The target is a MobA-like NTP transferase domain-containing protein from Chloroflexota.

Target sequence: MTKINFTSGIILSGGKSQRMNYPKAMLSWGDSILINYQIISLFNAGCSEVVVVTGKDHEVISKNIIKNNNLKLVYNSSYEKGKTTSIKSGLEKVSDISDTIMIIAVDQPRPPHIIKKLIEFHNNNNFDITYPIYKKRGGHPLIFAKKMLPELLKISENKKGIREIFNNQNFTHGKLDFASMIVRVDINTIEDYERAKLDFDNIEEISIE

Starting minibinder sequence: MKEEIIKEILEVIDDPALKKYFKEIAEDSKDAEELMYFIFIYAGGFPEIREKAIEVGEKYFKGFDEKEFLKKFRKRR

In silico complex, binder last:
Amino acid sequence: MTKINFTSGIILSGGKSQRMNYPKAMLSWGDSILINYQIISLFNAGCSEVVVVTGKDHEVISKNIIKNNNLKLVYNSSYEKGKTTSIKSGLEKVSDISDTIMIIAVDQPRPPHIIKKLIEFHNNNNFDITYPIYKKRGGHPLIFAKKMLPELLKISENKKGIREIFNNQNFTHGKLDFASMIVRVDINTIEDYERAKLDFDNIEEISIE
Amino acid sequence: MKEEIIKEILEVIDDPALKKYFKEIAEDSKDAEELMYFIFIYAGGFPEIREKAIEVGEKYFKGFDEKEFLKKFRKRR
């Protein structure tokens, strides 16, 4: 009997950017805004639901986010207390039938084929934690088996958030090697934003393989 | 010139929250060129605003072309 995997994607869009004055979610990306690109990318990659966690700029983001029956929007009023509060807010909205939890920030755009390969790699190998690597360095998104939910709910800023879970030797790690730096792209500055757009053009051209 | 551009861009925005959002971004720009750059990177994902921004660019900048204009700011970084 073939099991249908229910993957829940959490997009973190709640933090303050110290190096960009305006929400990264609203940045132009192709013919759309970055948050809507990310939502569509996760659905096209095979996510059964997407949870968007907002904070500082909730009002403008919430009014401009796409509509989808499998999309949940949650405002985290504690966003100033750190990224772990946004992660926990998103986890509270994940469907109780979810088998797999993915966490990604809005400033980490990924083409859907990258995300799809990661989901398949995770599900086919029964890892506790799955993530991409590029030249031996870890990237995003981070994918977790449902059994990891109690550990994810225990994270705190004092213990460096999700990094605490990586230090536990009892969890199995799936590391999928990619030939592209796109899995490590983060947008923290306007320079990062312009570079990321160029990097996306390059990876889109070779993705057929 | 900056203030005229801001007025024309805001006129195509119906939603009060979005208008306030882009007004704040626009006022943070230091001159008309930076204003146009901010409009394209923060408002260019809104088709009606992007189209108006192209019209405004053509009106206020001689020989305006979006791709060439944006390349100017990419090289500064």
């Amino acid at each position: 009997m073939t099991k249908i995997n229910f993957t829940s994607g959490i997009i973190l869009s709640g933090g303050k950017s110290q190096r960009m004055n305006y929400p990264k979610a609203m940045l132009s990306w192709g013919d759309s805004i970055l948050i809507n690109y990310q939502i569509i990318s996760l659905f096209n990659a095979g996510c059964s639901e997407v949870v968007v966690v907002t904070g500082k700029d909730h009002e403008v983001i919430s009014k401009n986010i796409i509509k989808n029956n499998n999309l949940k929007l949650v405002y985290n009023s504690s966003y100033e207390k750190g990224k772990t509060t946004s992660i926990k807010s998103g986890l509270e909205k994940v469907s109780d039938i979810s088998d797999t939890i993915m966490i990604i920030a809005v400033d980490q755009p990924r083409p859907p084929h990258i995300i799809k390969k990661l989901i398949e790699f995770h599900n086919n190998n029964n890892f506790d934690i799955t993530y991409p690597i590029y030249k031996k360095r870890g990237g995003h998104p981070l994918i977790f088996a449902k059994k990891m939910l109690p550990e994810l709910l225990k994270i705190s800023e004092n213990k460096k958030g999700i990094r605490e879970i990586f230090n536990n030797q009892n969890f199995t790690h799936g590391k999928l090697d990619f030939a592209s730096m796109i899995v490590r792209v983060d947008i923290n500055t306007i320079e990062d934003y312009e570079r990321a757009k160029l990097d996306f053009d390059n990876i889109e051209e070779i993705s057929i393989e | 010139m900056k203030e005229e551009i801001i007025k024309e861009i805001l006129e195509v925005i119906d939603d009060p929250a979005l208008k306030k959002y882009f007004k704040e971004i626009a006022e943070d720009s230091k001159d008309a060129e930076e204003l146009m750059y901010f409009i394209f990177i923060y408002a260019g994902g809104f088709p009606e605003i992007r189209e108006k921004a192209i019209e405004v660019g053509e009106k206020y900048f001689k020989g305006f072309d979006e791709k060439e204009f944006l390349k100017k700011f990419r090289k500064r970084r």

Every structure and every effect on binding described here comes from computational prediction, not measurement.

## Trial 1

Problem: How does the starting binder respond to Y37F, G45S and R77K?

Solution: It ranks far lower, with no reliable bound arrangement. Y37F removes the hydroxyl that hydrogen-bonds to target E194, while G45S may crowd the target loop from S28 to I33. R77K alters a residue that only grazes target E191. No single change can be blamed.

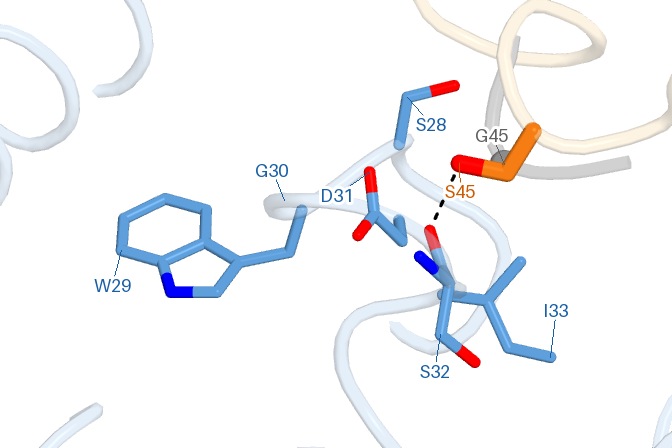
G45S beside target S28 to I33, with the old residue gray, the new one orange and target residues blue. Throughout, dashed lines are the polar contacts of just the one model drawn; the discussion ignores those that don't recur across predictions.

## Trial 2

Problem: What follows from Y21T and F46S?

Solution: The modelled interaction gets weaker. Binder T21 keeps target P23 but loses M26 and V60, and binder S46 gives up target M26, I33 and N64. Both small polar side chains probably leave hydrophobic surface uncovered.

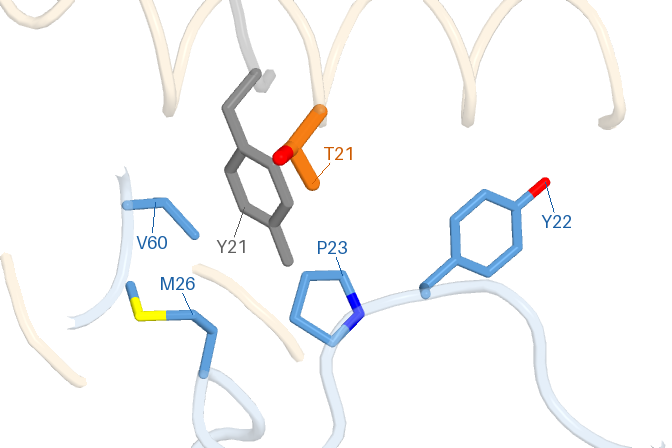
Y21T with target Y22, P23, M26 and V60.

## Trial 3

Problem: The starting design takes L18Q, I25K and R77P. How does it fare?

Solution: It underperforms badly in silico. Binder Q18 loses light contact with target M26, V60 and N64, binder K25 leaves target Y22, and binder P77 merely brushes target R195. Polar groups at 18 and 25 plausibly suit this largely nonpolar surface poorly.

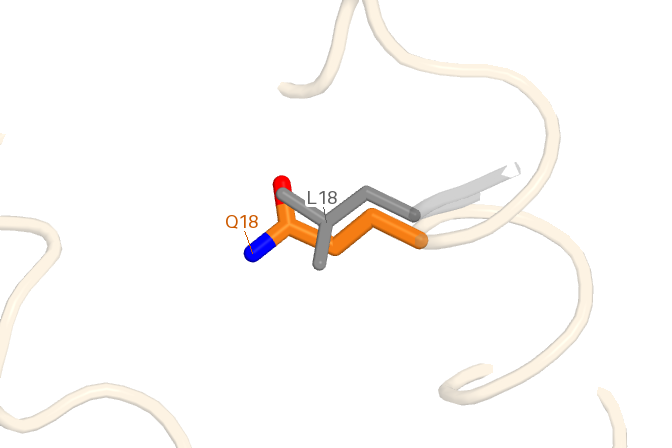
L18Q, with the old binder laid onto the new pose.

## Trial 4

Problem: What do Y21L, E24F and G45N do together?

Solution: They are predicted to be highly deleterious, and the binder cannot be placed confidently. Y21L removes a ring resting on target P23, M26 and V60, and G45N adds bulk near target D31. Binder E24 originally makes a backbone hydrogen bond with target Y22. Which change matters most is unresolved.

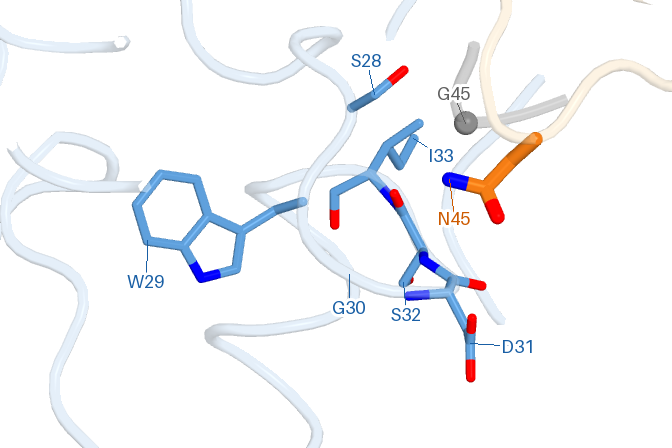
G45N beside target S28 to I33.

## Trial 5

Problem: Where do I25M, I41V and R77H leave the design?

Solution: It ranks higher and becomes the running best. Binder M25 still lies against target Y22, whose packing partners now include binder Y21 and D28. Binder V41 preserves the hydrogen bonds to target S28 and contact with target Y193, while binder H77 has no lasting partner. The conservative hydrophobic swaps may refine the fit, though neither is tested alone.

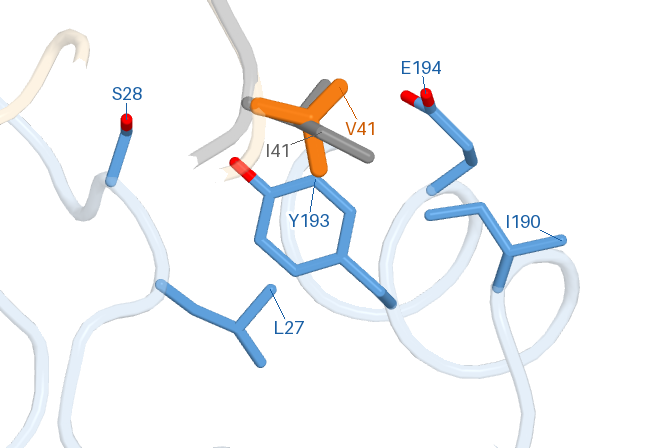
I41V with target L27, S28, I190 and Y193.

## Trial 6

Problem: What happens when E24F, F40Q and V41R are added?

Solution: The modelled interaction gets much weaker, leaving no dependable pose. In the running best, binder F40 and V41 both make backbone hydrogen bonds with target S28. A long, charged arginine may not fit where valine meets target Y193.

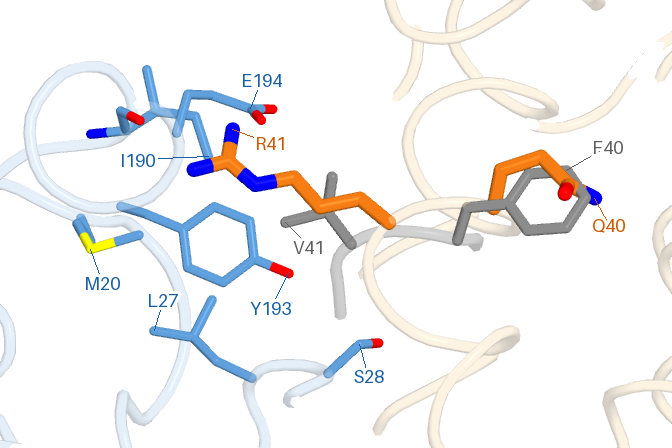
V41R and F40Q laid onto the earlier pose, near target L27, S28, I190 and Y193.

## Trial 7

Problem: How do V41M, A43L and P47Q affect the ranking?

Solution: The design ranks lower. Binder M41 contacts target L27, I190 and Y193 and keeps its main-chain bond to target S28. Binder L43 and Q47 make no stable contact. Elsewhere, binder Y21 loses target M26 and binder Y42 loses target M20, suggesting that extra bulk disturbs the fit.

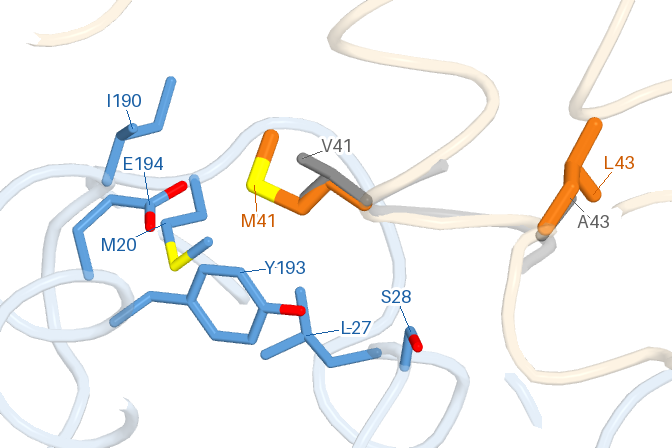
V41M and A43L with target M20, L27, S28, I190 and Y193.

## Trial 8

Problem: What is expected of M25E with F46Y?

Solution: The pair is predicted to be very harmful. The binder shifts: its E25 loses target Y22, and its Y46 moves from target M26, I33 and N64 to Y22. The cost of burying a carboxylate or an added hydroxyl could explain this.

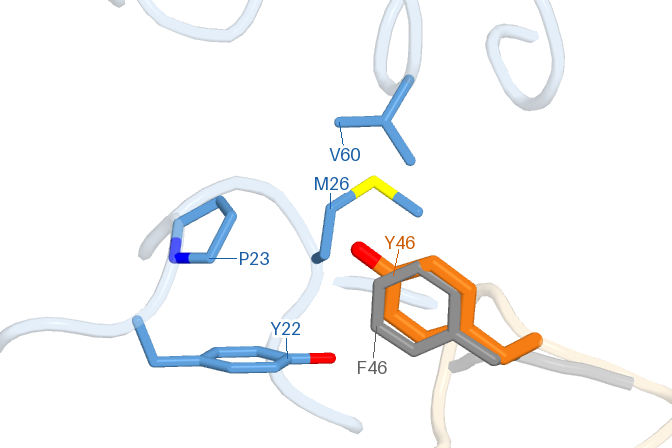
F46Y near target Y22, P23, M26 and V60, with the old binder laid onto the new pose.

## Trial 9

Problem: What results from V41A and A43S?

Solution: The variant underperforms severely in silico and has no trustworthy placement. Alanine at 41 lacks the branches that valine sets against target Y193. Binder A43 has no persistent target contact, but serine there could destabilize its helix.

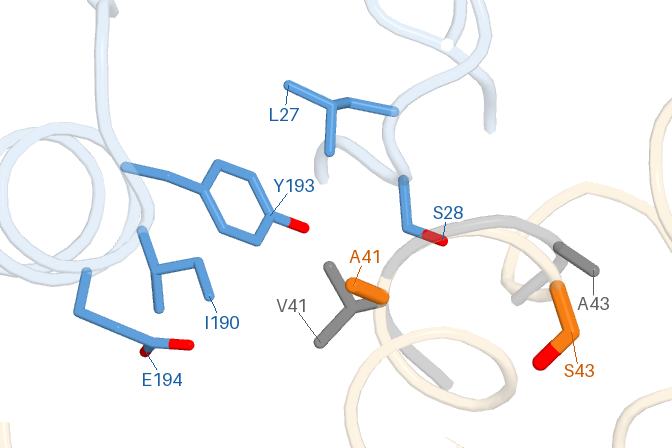
V41A and A43S with target L27, S28, I190 and Y193.

## Trial 10

Problem: How does a variant with D15Y, A17I and L18F compare?

Solution: It ranks far lower. Binder Y15 gains packing against target V60 and K63, and binder I17 retains target E59 and V60. However, binder F18 only skims target Y22, binder Y21 loses target M26, and binder D28 loses target Y22. Larger side chains here seem to gain local contact at the expense of the rest of the helix.

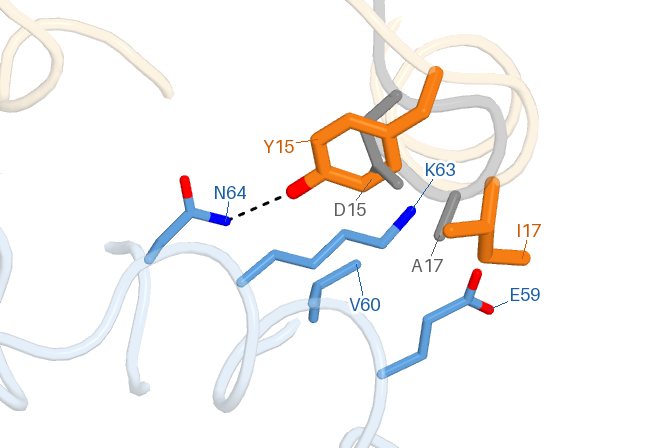
A17I and D15Y near target E59, V60, K63 and N64, with the old binder laid onto the new pose.

## Trial 11

Problem: What is the effect of L18S, V41I and G45Y?

Solution: The set is predicted to be strongly deleterious, which the contacts do not readily explain. Binder Y45 lies against target D31, S32 and I33, and binder I41 keeps its bonds to target S28. Binder S18 does lose leucine's light contact with target M26 and V60.

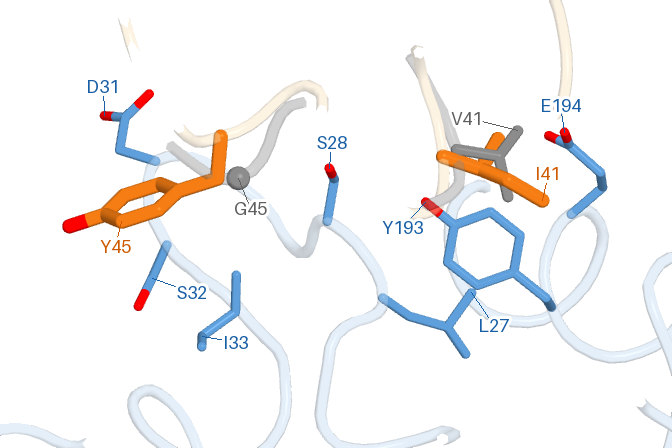
V41I and G45Y with target S28, D31, S32, I33 and Y193.

## Trial 12

Problem: How does the running best fare with Y21A, A53G and E58K?

Solution: The variant outperforms it in silico, so all three changes carry forward. Binder A21 retains only target P23, but binder L18 now rests on target V60, and binder E24 and D28 hydrogen-bond to target N21. Binder G53 and K58 do not engage the target. Removing the ring may let the helix resettle, although indirect effects from 53 and 58 remain possible.

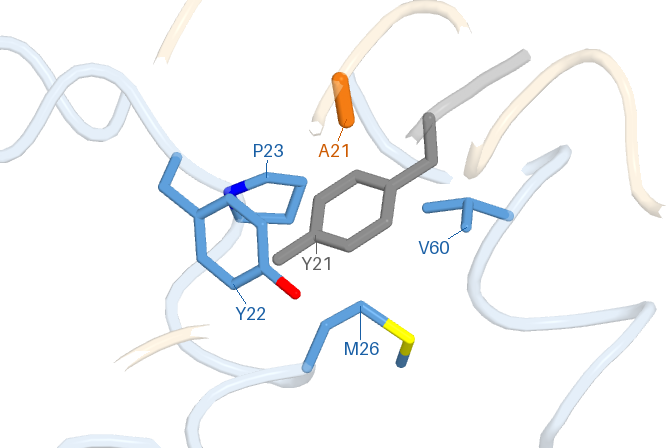
Y21A with target Y22, P23, M26 and V60.

## Trial 13

Problem: What comes of M25I, A43S and D65S?

Solution: The modelled interaction gets weaker. In a shifted pose, binder I25 meets target M20 instead of Y22, and binder D15 loses target K63 and N64. Binder S43 and S65 offer little or no contact. Branched isoleucine may adapt to target Y22 less easily than flexible methionine.

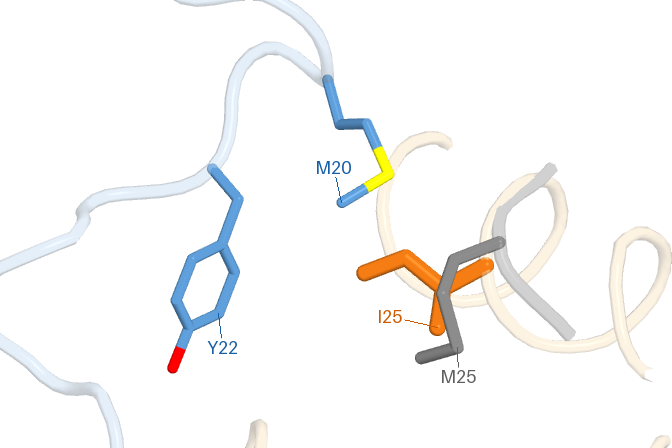
M25I near target M20 and Y22, with the old binder laid onto the new pose.

## Trial 14

Problem: What if M25I is combined with Y37L and V41A?

Solution: This ranks far below the running best. Binder I25 keeps target Y22 this time, but binder L37 loses both target I190 and the hydrogen bond to target E194. Binder A41 trades packing against target I190 and Y193 for a backbone hydrogen bond to the latter. Reduced coverage of this target helix is a likely cause.

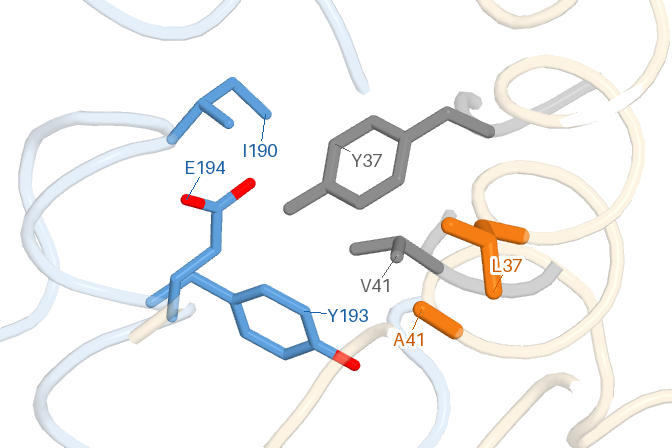
V41A and Y37L with target I190, Y193 and E194.

## Trial 15

Problem: How do A21Y and F46L perform?

Solution: They are predicted to be beneficial, and both are kept. The restored binder Y21 spans target Y22, P23 and V60 and hydrogen-bonds to target D57. Binder L46 keeps phenylalanine's partners, target M26, I33 and N64, so a ring appears unnecessary there. Since both removing and restoring tyrosine accompany gains, it cannot take the credit alone.

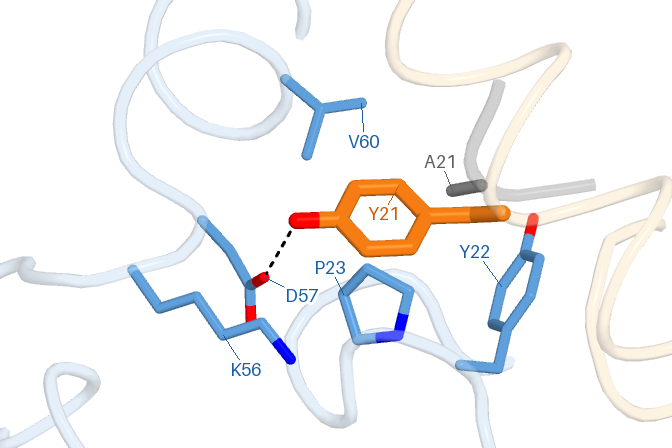
A21Y with target Y22, P23, D57 and V60.

## Trial 16

Problem: Where does a variant with V41Y, A43R and L46Q rank?

Solution: Far lower, and no convincing complex emerges. Binder Y41 may be too large beside target I190 and Y193, binder R43 adds charge near target Y22, and binder Q46 offers a polar amide to hydrophobic target M26 and I33. Any of these could contribute.

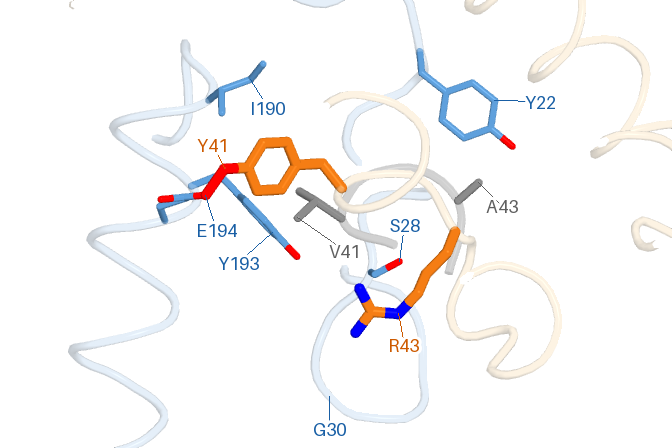
V41Y and A43R with target Y22, S28, I190 and Y193.

## What the predictions favor

The overall best design comes from trial 15 and ranks far above the start, carrying I25M, I41V, F46L, A53G, E58K and R77H.

Final sequence: MKEEIIKEILEVIDDPALKKYFKEMAEDSKDAEELMYFIFVYAGGLPEIREKGIEVGKKYFKGFDEKEFLKKFRKRH

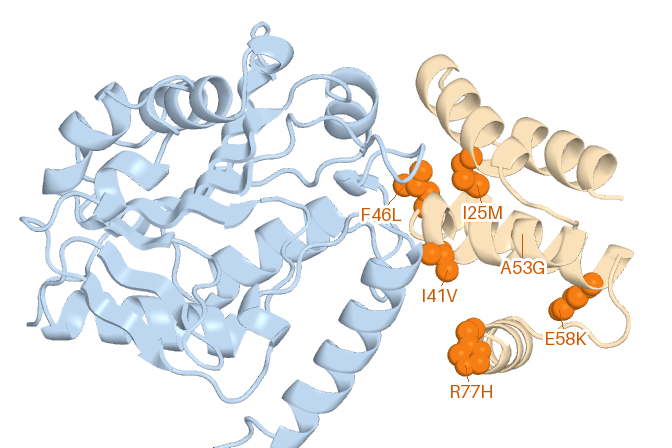
The final complex, with the target pale blue, the binder pale orange and side chains that differ from the start as orange spheres.

Because changes always come in groups, these preferences are inferences. The predictions favor a compact, branched valine at binder 41, fitted against target I190 and Y193 with its backbone bonded to target S28. Nearby, binder Y37 covers target I190 and hydrogen-bonds to target E194, while the unvaried binder Y42 contacts target M20, Y22, L27 and I190.

They also favor nonpolar side chains at binder 18, 25 and 46: leucine against target V60, methionine against target Y22, and leucine against target M26 and I33. Binder 21 accepts tyrosine or alanine, depending on context. Polar links complete the modelled interface, joining binder D15, D28 and R74 to target K63, N21 and E194, respectively.

The predictions disfavor designs with polar residues at binder 18, 25 or 46, alanine or long or aromatic side chains at 41, or replacements for binder Y37 or G45.